# Fitting a helical minibinder to an XRE-family regulator

A greasy patch with charged residues around it poses a double problem. A binder has to cover the nonpolar side chains closely enough to exclude water, while leaving each nearby polar group either a partner or a route to solvent. The site here is such a surface, on a Bacillaceae transcriptional regulator containing an XRE-family helix-turn-helix domain.

Target sequence: MNNLGERIKRIRLSKDISTEQLAILAGVNQSTISRIESNVRSTTIETLFKICEALEVTIVDLFEDNKNLPPDLLNLIITAKKLSPQQRKKITEMIESFIN

The binder is a 92-residue miniprotein that meets it with its second and third helices.

Starting design: SIEEAEEAFNEFHDAFMEAHRRLKDPGARRRLAEAVIPILQQMALPLLRYYEREWKRLKRAPKSEEIAEAMRRLEAAVNGIVTRLMAAEALQ

In silico complex, binder last:
């Protein structure tokens, strides 16, 4: 039901960090992370922004993650968004060389 | 302006929710949601991006009552947008 909490969890898992690690990075209690991932209704917007900063994503990334992507692919996409167009082109060429 | 875009989102969202509530045919309700929810997302995401940038700026500013009030207004605006978007998406 709570799609936003599930999206937060998917991004956290895509980065291979625990709820405890995320809590430390965001400056909140671990119970806060667990509660948000289960039901985001009980969080403040400030806490949500802190989580986004800790995960190195934007709040927009939470909503654009409507696709049911595997965690590793999700992390690749989020990471690639931070690159220049030239850097992304190089990565594409490298991936294509592996596919052969 | 940001205020005009936010009002447009609120009004369009509210109109969608009313139309969806009044439809009785489950297929029509599903088709309406499938058509409208992506549009609501396209309207909401630029607003959320703008407010996140403002939040980052305000949290770096020297603390004052003016900054605290600006943070409260920003939080209320973002909560309104997020709540509306989540309510619409729940109808999928």

Nothing here is measured: the structures are computed, and each effect on binding is judged from a prediction model's rating of the interface. Every trial alters the best design so far, called the incumbent. Changes are always in the binder, and target residues are labelled as such.

## Trial 1: R60->K

R60, on helix 2, has no steady contact with the target. With lysine there, predicted binding is about the same, and the starting design stays. The lysine finds no partner either, so this is probably just an exchange of positive charges outside the interface.

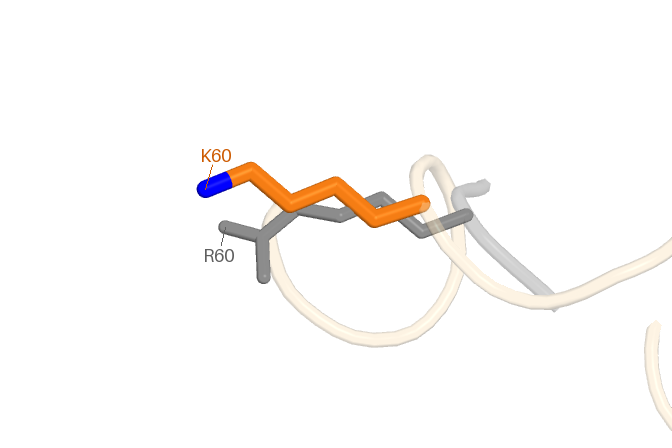
R60->K, with the old side chain gray and the new one orange; target residues, blue in close-ups, are too distant to be drawn here. These views use one predicted model apiece and draw its polar contacts as dashes; a bond that most other predictions lack is treated as absent in the text.

## Trial 2: K56->H

K56, also on helix 2, only grazes target E53. The histidine variant is predicted to bind more tightly and becomes the incumbent. H56 rests against target E53, which binder W55 no longer touches, and binder E75 gains contact with target E46. A compact ring may settle against the glutamate more readily than a flexible lysine does.

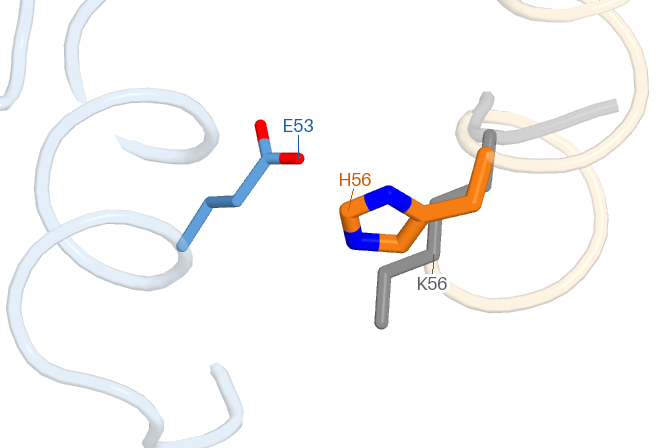
K56->H beside target E53.

## Trial 3: E52->T

E52 on helix 2 lies against target F49, T58 and I59, and hydrogen-bonds to the I59 backbone. With threonine, the design is predicted to bind far more weakly and is dropped. It has no reliable placement on the target. Threonine is probably too short to reach the backbone group that glutamate engages.

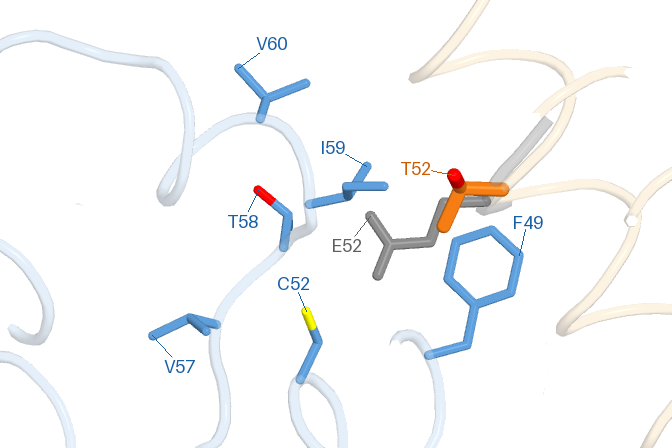
E52->T overlaid on the incumbent's pose, with target F49, T58, I59 and their neighbours.

## Trial 4: L74->Y

L74 on helix 3 brushes target F49. Tyrosine weakens predicted binding, so leucine stays. Y74 makes no steady target contact, while binder L45 loses target F63 and binder E75 loses target E46. The larger ring may shift the helices without adding anything to the interface.

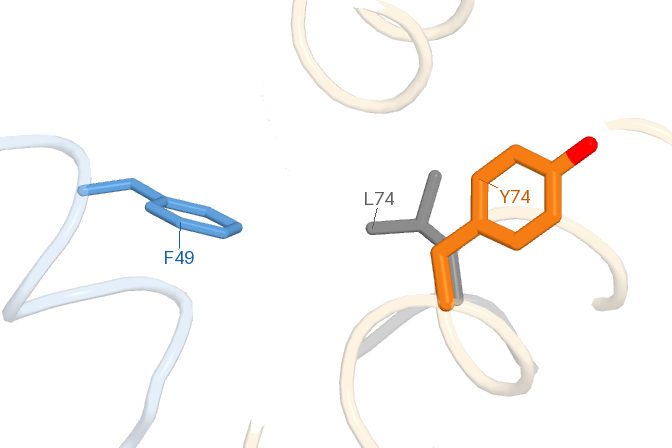
L74->Y near target F49.

## Trial 5: L45->M/H56->K

On helix 2, L45 covers target V60 and F63, and H56 meets target E53. This pair is predicted to bind more weakly and is not kept. M45 retains both of leucine's partners, but K56 again only skims target E53. Undoing the earlier histidine change could account for the loss, leaving methionine's own effect unknown.

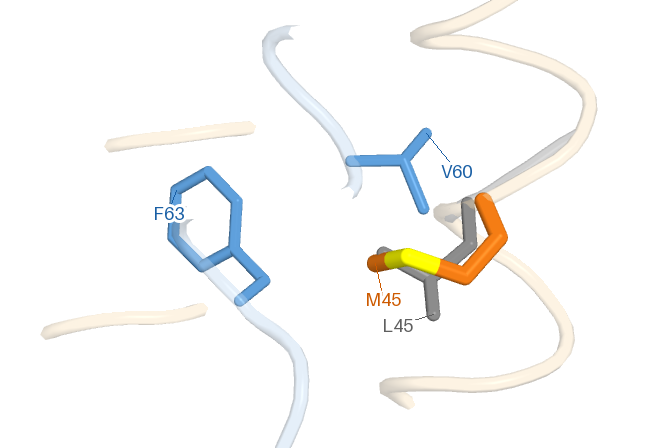
L45->M with target V60 and F63.

## Trial 6: L85->I

L85 on helix 3 sits against target F63. Its isomer, isoleucine, gives a design predicted to bind much more weakly, and the incumbent stands. I85 still touches target F63, although binder L45 no longer does. Branching next to the backbone may disturb the fit around that ring, but the contacts hardly explain so large a loss.

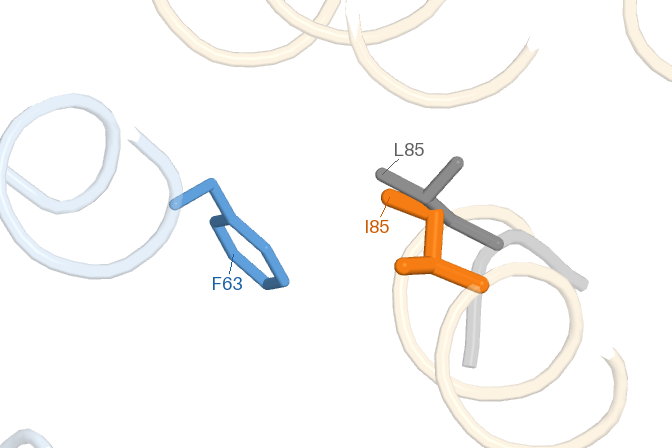
L85->I next to target F63.

## Trial 7: Q41->K

Q41 on helix 2 has no consistent partner on the target. Lysine makes predicted binding tighter and is carried forward. K41 hydrogen-bonds to the backbone of target F63. Its longer side chain plausibly brings an amino group within reach of the carbonyl oxygen, adding a polar link beside the hydrophobic patch.

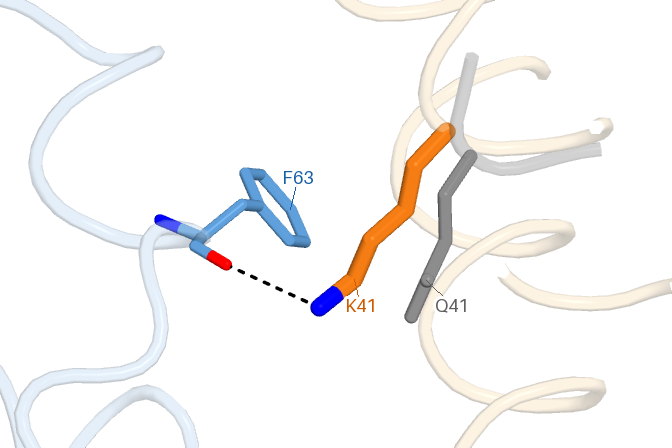
Q41->K with target F63.

## Trial 8: L48->F

L48 on helix 2 also leans on target F63. The phenylalanine variant is predicted to bind far more weakly and is set aside. F48 reaches target I59 as well as F63, but binder L45 loses target F63 and binder E75 loses target E46. The rigid ring may win its extra contact by displacing other parts of the interface.

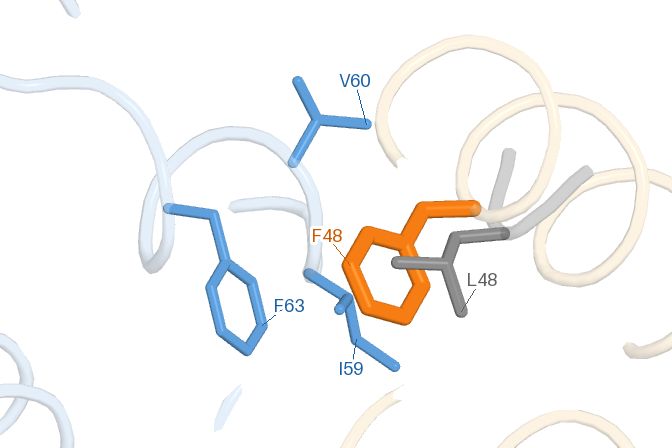
L48->F among target I59, V60 and F63.

## Trial 9: L45->F/E75->Y

L45 touches target V60 and F63. E75, on helix 3, touches target I45 and E46, which puts two negative charges close together. The double variant is predicted to bind more tightly and takes over as incumbent.

F45 keeps the same partners, while Y75 spans target I45, E46 and F49. Binder L48 gains target I59 and V60, and binder W55 trades target E46 for K50. Relief of charge repulsion and broader aromatic coverage are both plausible reasons, though neither change is tested alone.

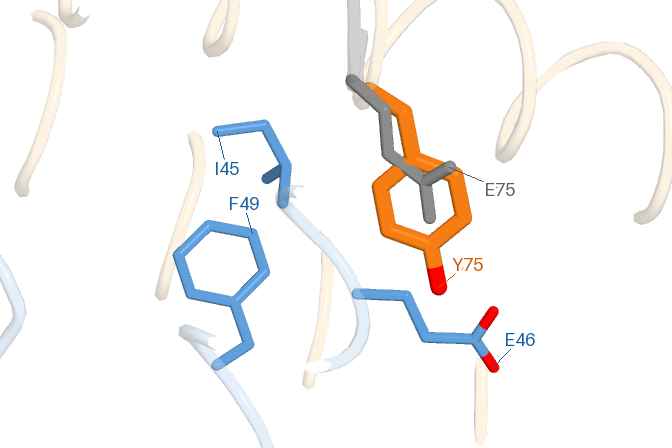
E75->Y with target I45, E46 and F49.

## Trial 10: E52->I

E52 still contacts target F49, T58 and I59, with its hydrogen bond to the I59 backbone. Predicted binding is far weaker with isoleucine, so glutamate remains. The variant cannot be placed with confidence. Isoleucine offers nonpolar surface but no hydrogen-bond acceptor, which may leave the target backbone without a partner.

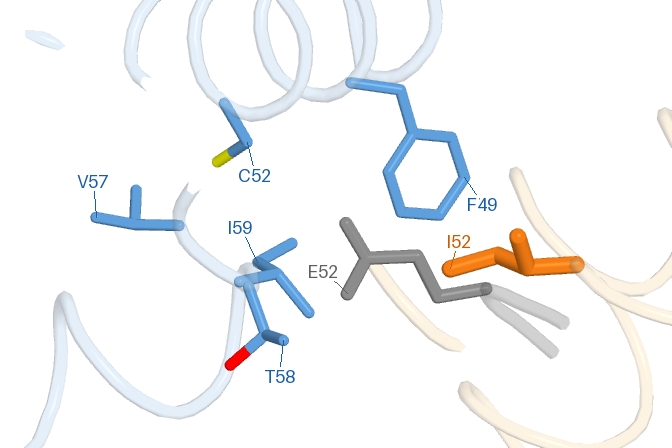
E52->I laid onto the incumbent's pose, near target F49, C52, V57, T58 and I59.

## Trial 11: K41->M

K41 bonds to the backbone of target F63 but lies near the like charge of target R7. The methionine variant is predicted to bind much more weakly, and lysine stays. No dependable pose emerges. Losing the hydrogen-bond donor may contribute, but cannot be the whole explanation, since earlier designs with glutamine dock without that bond.

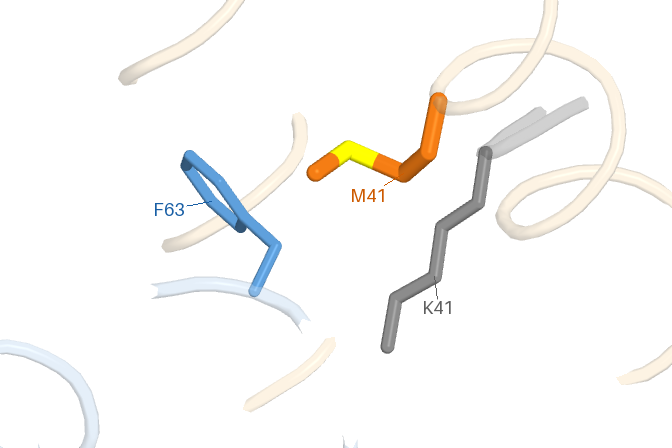
K41->M superimposed on the incumbent's pose beside target F63.

## Trial 12: E52->I/W55->Y

E52 meets target F49, T58 and I59, while W55, a turn along helix 2, covers target F49, K50 and E53. Together the changes weaken predicted binding, and neither is kept.

I52 makes only glancing contacts and lacks the backbone hydrogen bond, and binder L48 loses target F63. Y55 gives up target K50, keeps F49 and hydrogen-bonds to E53. The loss is milder than with E52->I alone, so tyrosine's new bond may partly compensate.

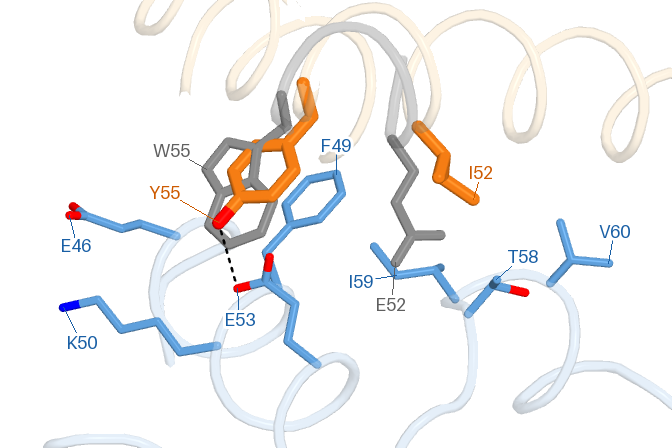
E52->I/W55->Y with target residues including F49, K50, E53 and I59.

## Trial 13: L48->W/M86->W

L48 contacts target I59, V60 and F63, and M86 on helix 3 contacts target L4, V40 and R41. With two tryptophans, the design is predicted to bind far more weakly and is discarded. Its position on the target is uncertain. Crowding is a likely cause, consistent with phenylalanine at 48, but the two changes cannot be separated.

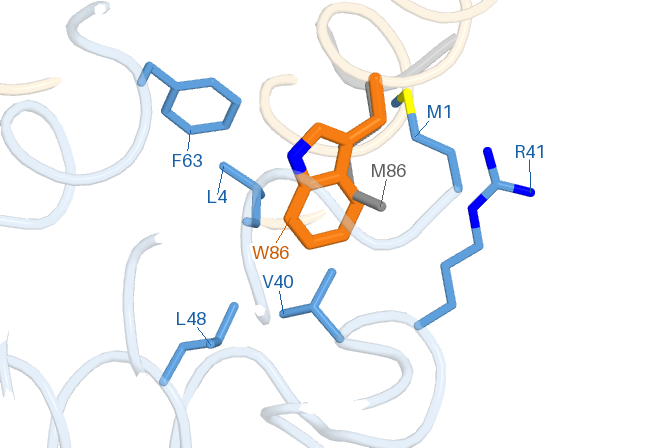
M86->W overlaid on the incumbent's pose, among target residues including L4, V40 and R41.

## Trial 14: F45->L/E52->R

F45 lies over target V60 and F63, and E52 holds the backbone of target I59. Predicted binding falls sharply, leaving the incumbent in place. There is no trustworthy pose to inspect. Arginine replaces an acceptor with a bulky, positive donor, which probably breaks the backbone bond, and removing the ring at 45 may add to the cost.

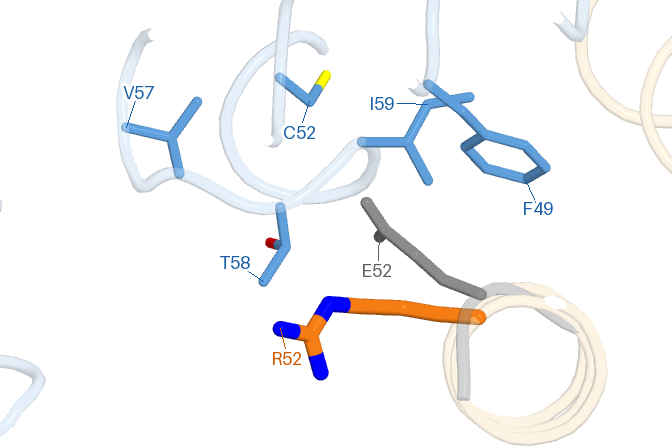
E52->R laid onto the incumbent's pose, with target F49, C52, V57, T58 and I59.

## Trial 15: E89->F

E89, near the end of helix 3, forms a salt bridge with target R7. The phenylalanine variant is predicted to bind about as tightly, so the incumbent stays. F89 reaches target F63. Binder K41 loses both its backbone bond and its closeness to target R7, and binder L48 loses target I59. The gains and losses may roughly cancel.

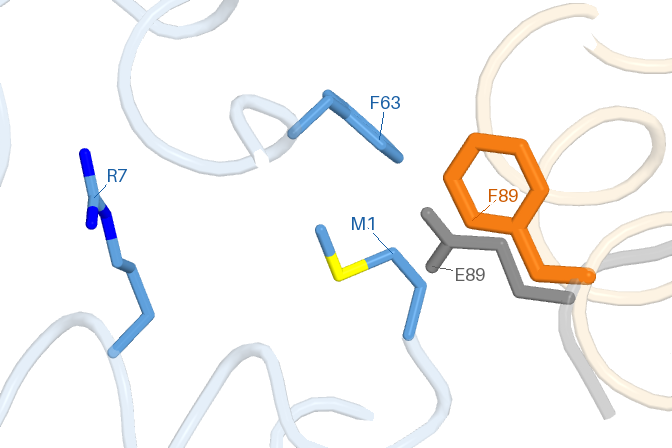
E89->F with target M1, R7 and F63.

## Trial 16: W55->R/V78->M

W55 covers target F49, K50 and E53, and V78 on helix 3 sits against target I45 and F49. This variant is predicted to bind much more weakly and goes no further.

R55 keeps target F49 and forms a salt bridge with E53, while M78 retains valine's partners. However, binder L48, H56 and V82 lose target F63, E53 and I45, respectively. The new charge pair apparently cannot repay the disturbed packing, which either change could cause.

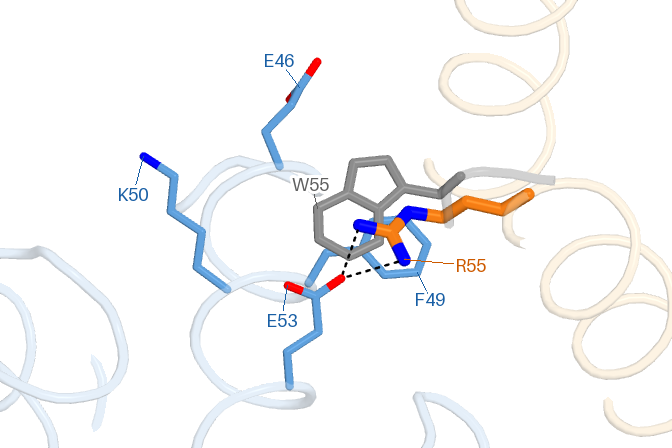
W55->R beside target E46, F49, K50 and E53.

## Trial 17: W55->N

Here W55, with its ring across target F49, K50 and E53, changes alone. Asparagine makes predicted binding far weaker, and tryptophan stays. The variant has no convincing docked arrangement. A small amide probably cannot replace the broad surface that the indole offers to target F49 and the carbon stems of its charged neighbours.

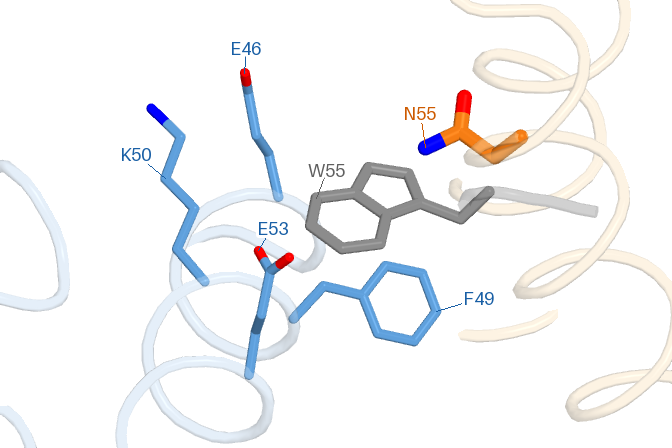
W55->N superimposed on the incumbent's pose, with target E46, F49, K50 and E53.

## Trial 18: E89->M

E89, the salt-bridge partner of target R7, now becomes methionine. Predicted binding is essentially unchanged, and glutamate is retained. M89 touches target F63, binder K41 no longer sits close to target R7, and binder L48 loses target I59. As with phenylalanine, nonpolar contact seems a fair exchange for the salt bridge.

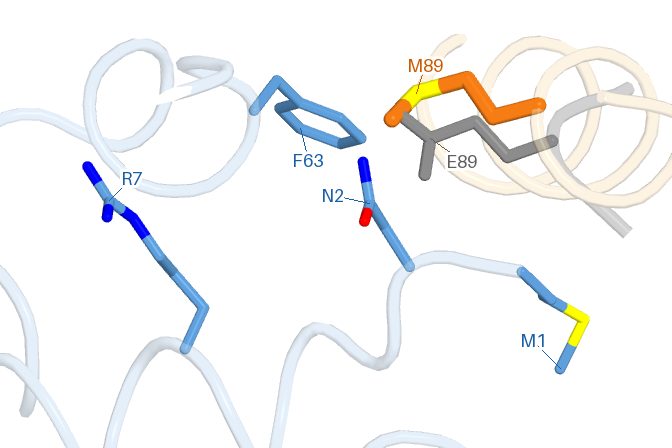
E89->M near target M1, N2, R7 and F63.

## The resulting design

The best design overall comes from trial 9 and carries Q41->K/L45->F/K56->H/E75->Y. It is predicted to bind far more tightly than the start, with a confidently modelled interface.

Final sequence: SIEEAEEAFNEFHDAFMEAHRRLKDPGARRRLAEAVIPILKQMAFPLLRYYEREWHRLKRAPKSEEIAEAMRRLYAAVNGIVTRLMAAEALQ

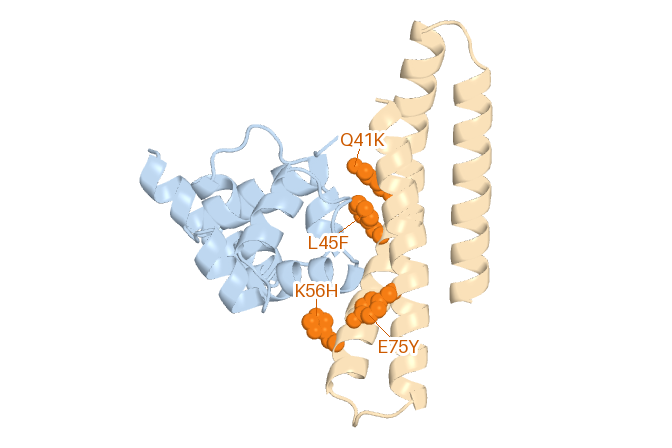
The whole complex, with the target pale blue, the binder pale orange and the side chains of Q41->K/L45->F/K56->H/E75->Y as orange spheres.

## What this target wants from a binder

The predictions favor a closely fitted nonpolar face. Binder F45, L48, V82 and L85 surround target F63, while binder W55, Y75 and V78 gather around target F49. Leucine is preferred to phenylalanine at 48 and to isoleucine at 85, and position 55 appears to need a broad aromatic side chain. Phenylalanine at 45 and tyrosine at 75 are favored as a pair, which also removes a negative charge from beside target E46.

They also favor polar side chains that reach the target's backbone. Glutamate at 52 is the clearest case, since every variant replacing it is predicted to bind more weakly. Lysine is the best residue tried at 41, and histidine at 56 is preferred to lysine beside target E53. Position 89 accepts either glutamate or a sizeable nonpolar residue, and 60 takes arginine or lysine.

By these predictions, the things to avoid are extra bulk at binder positions 48 and 74, branching next to the backbone at 85, a small polar residue at 55, and nonpolar replacements at 41 or 52. A new contact or salt bridge is best weighed against what it displaces elsewhere in the interface.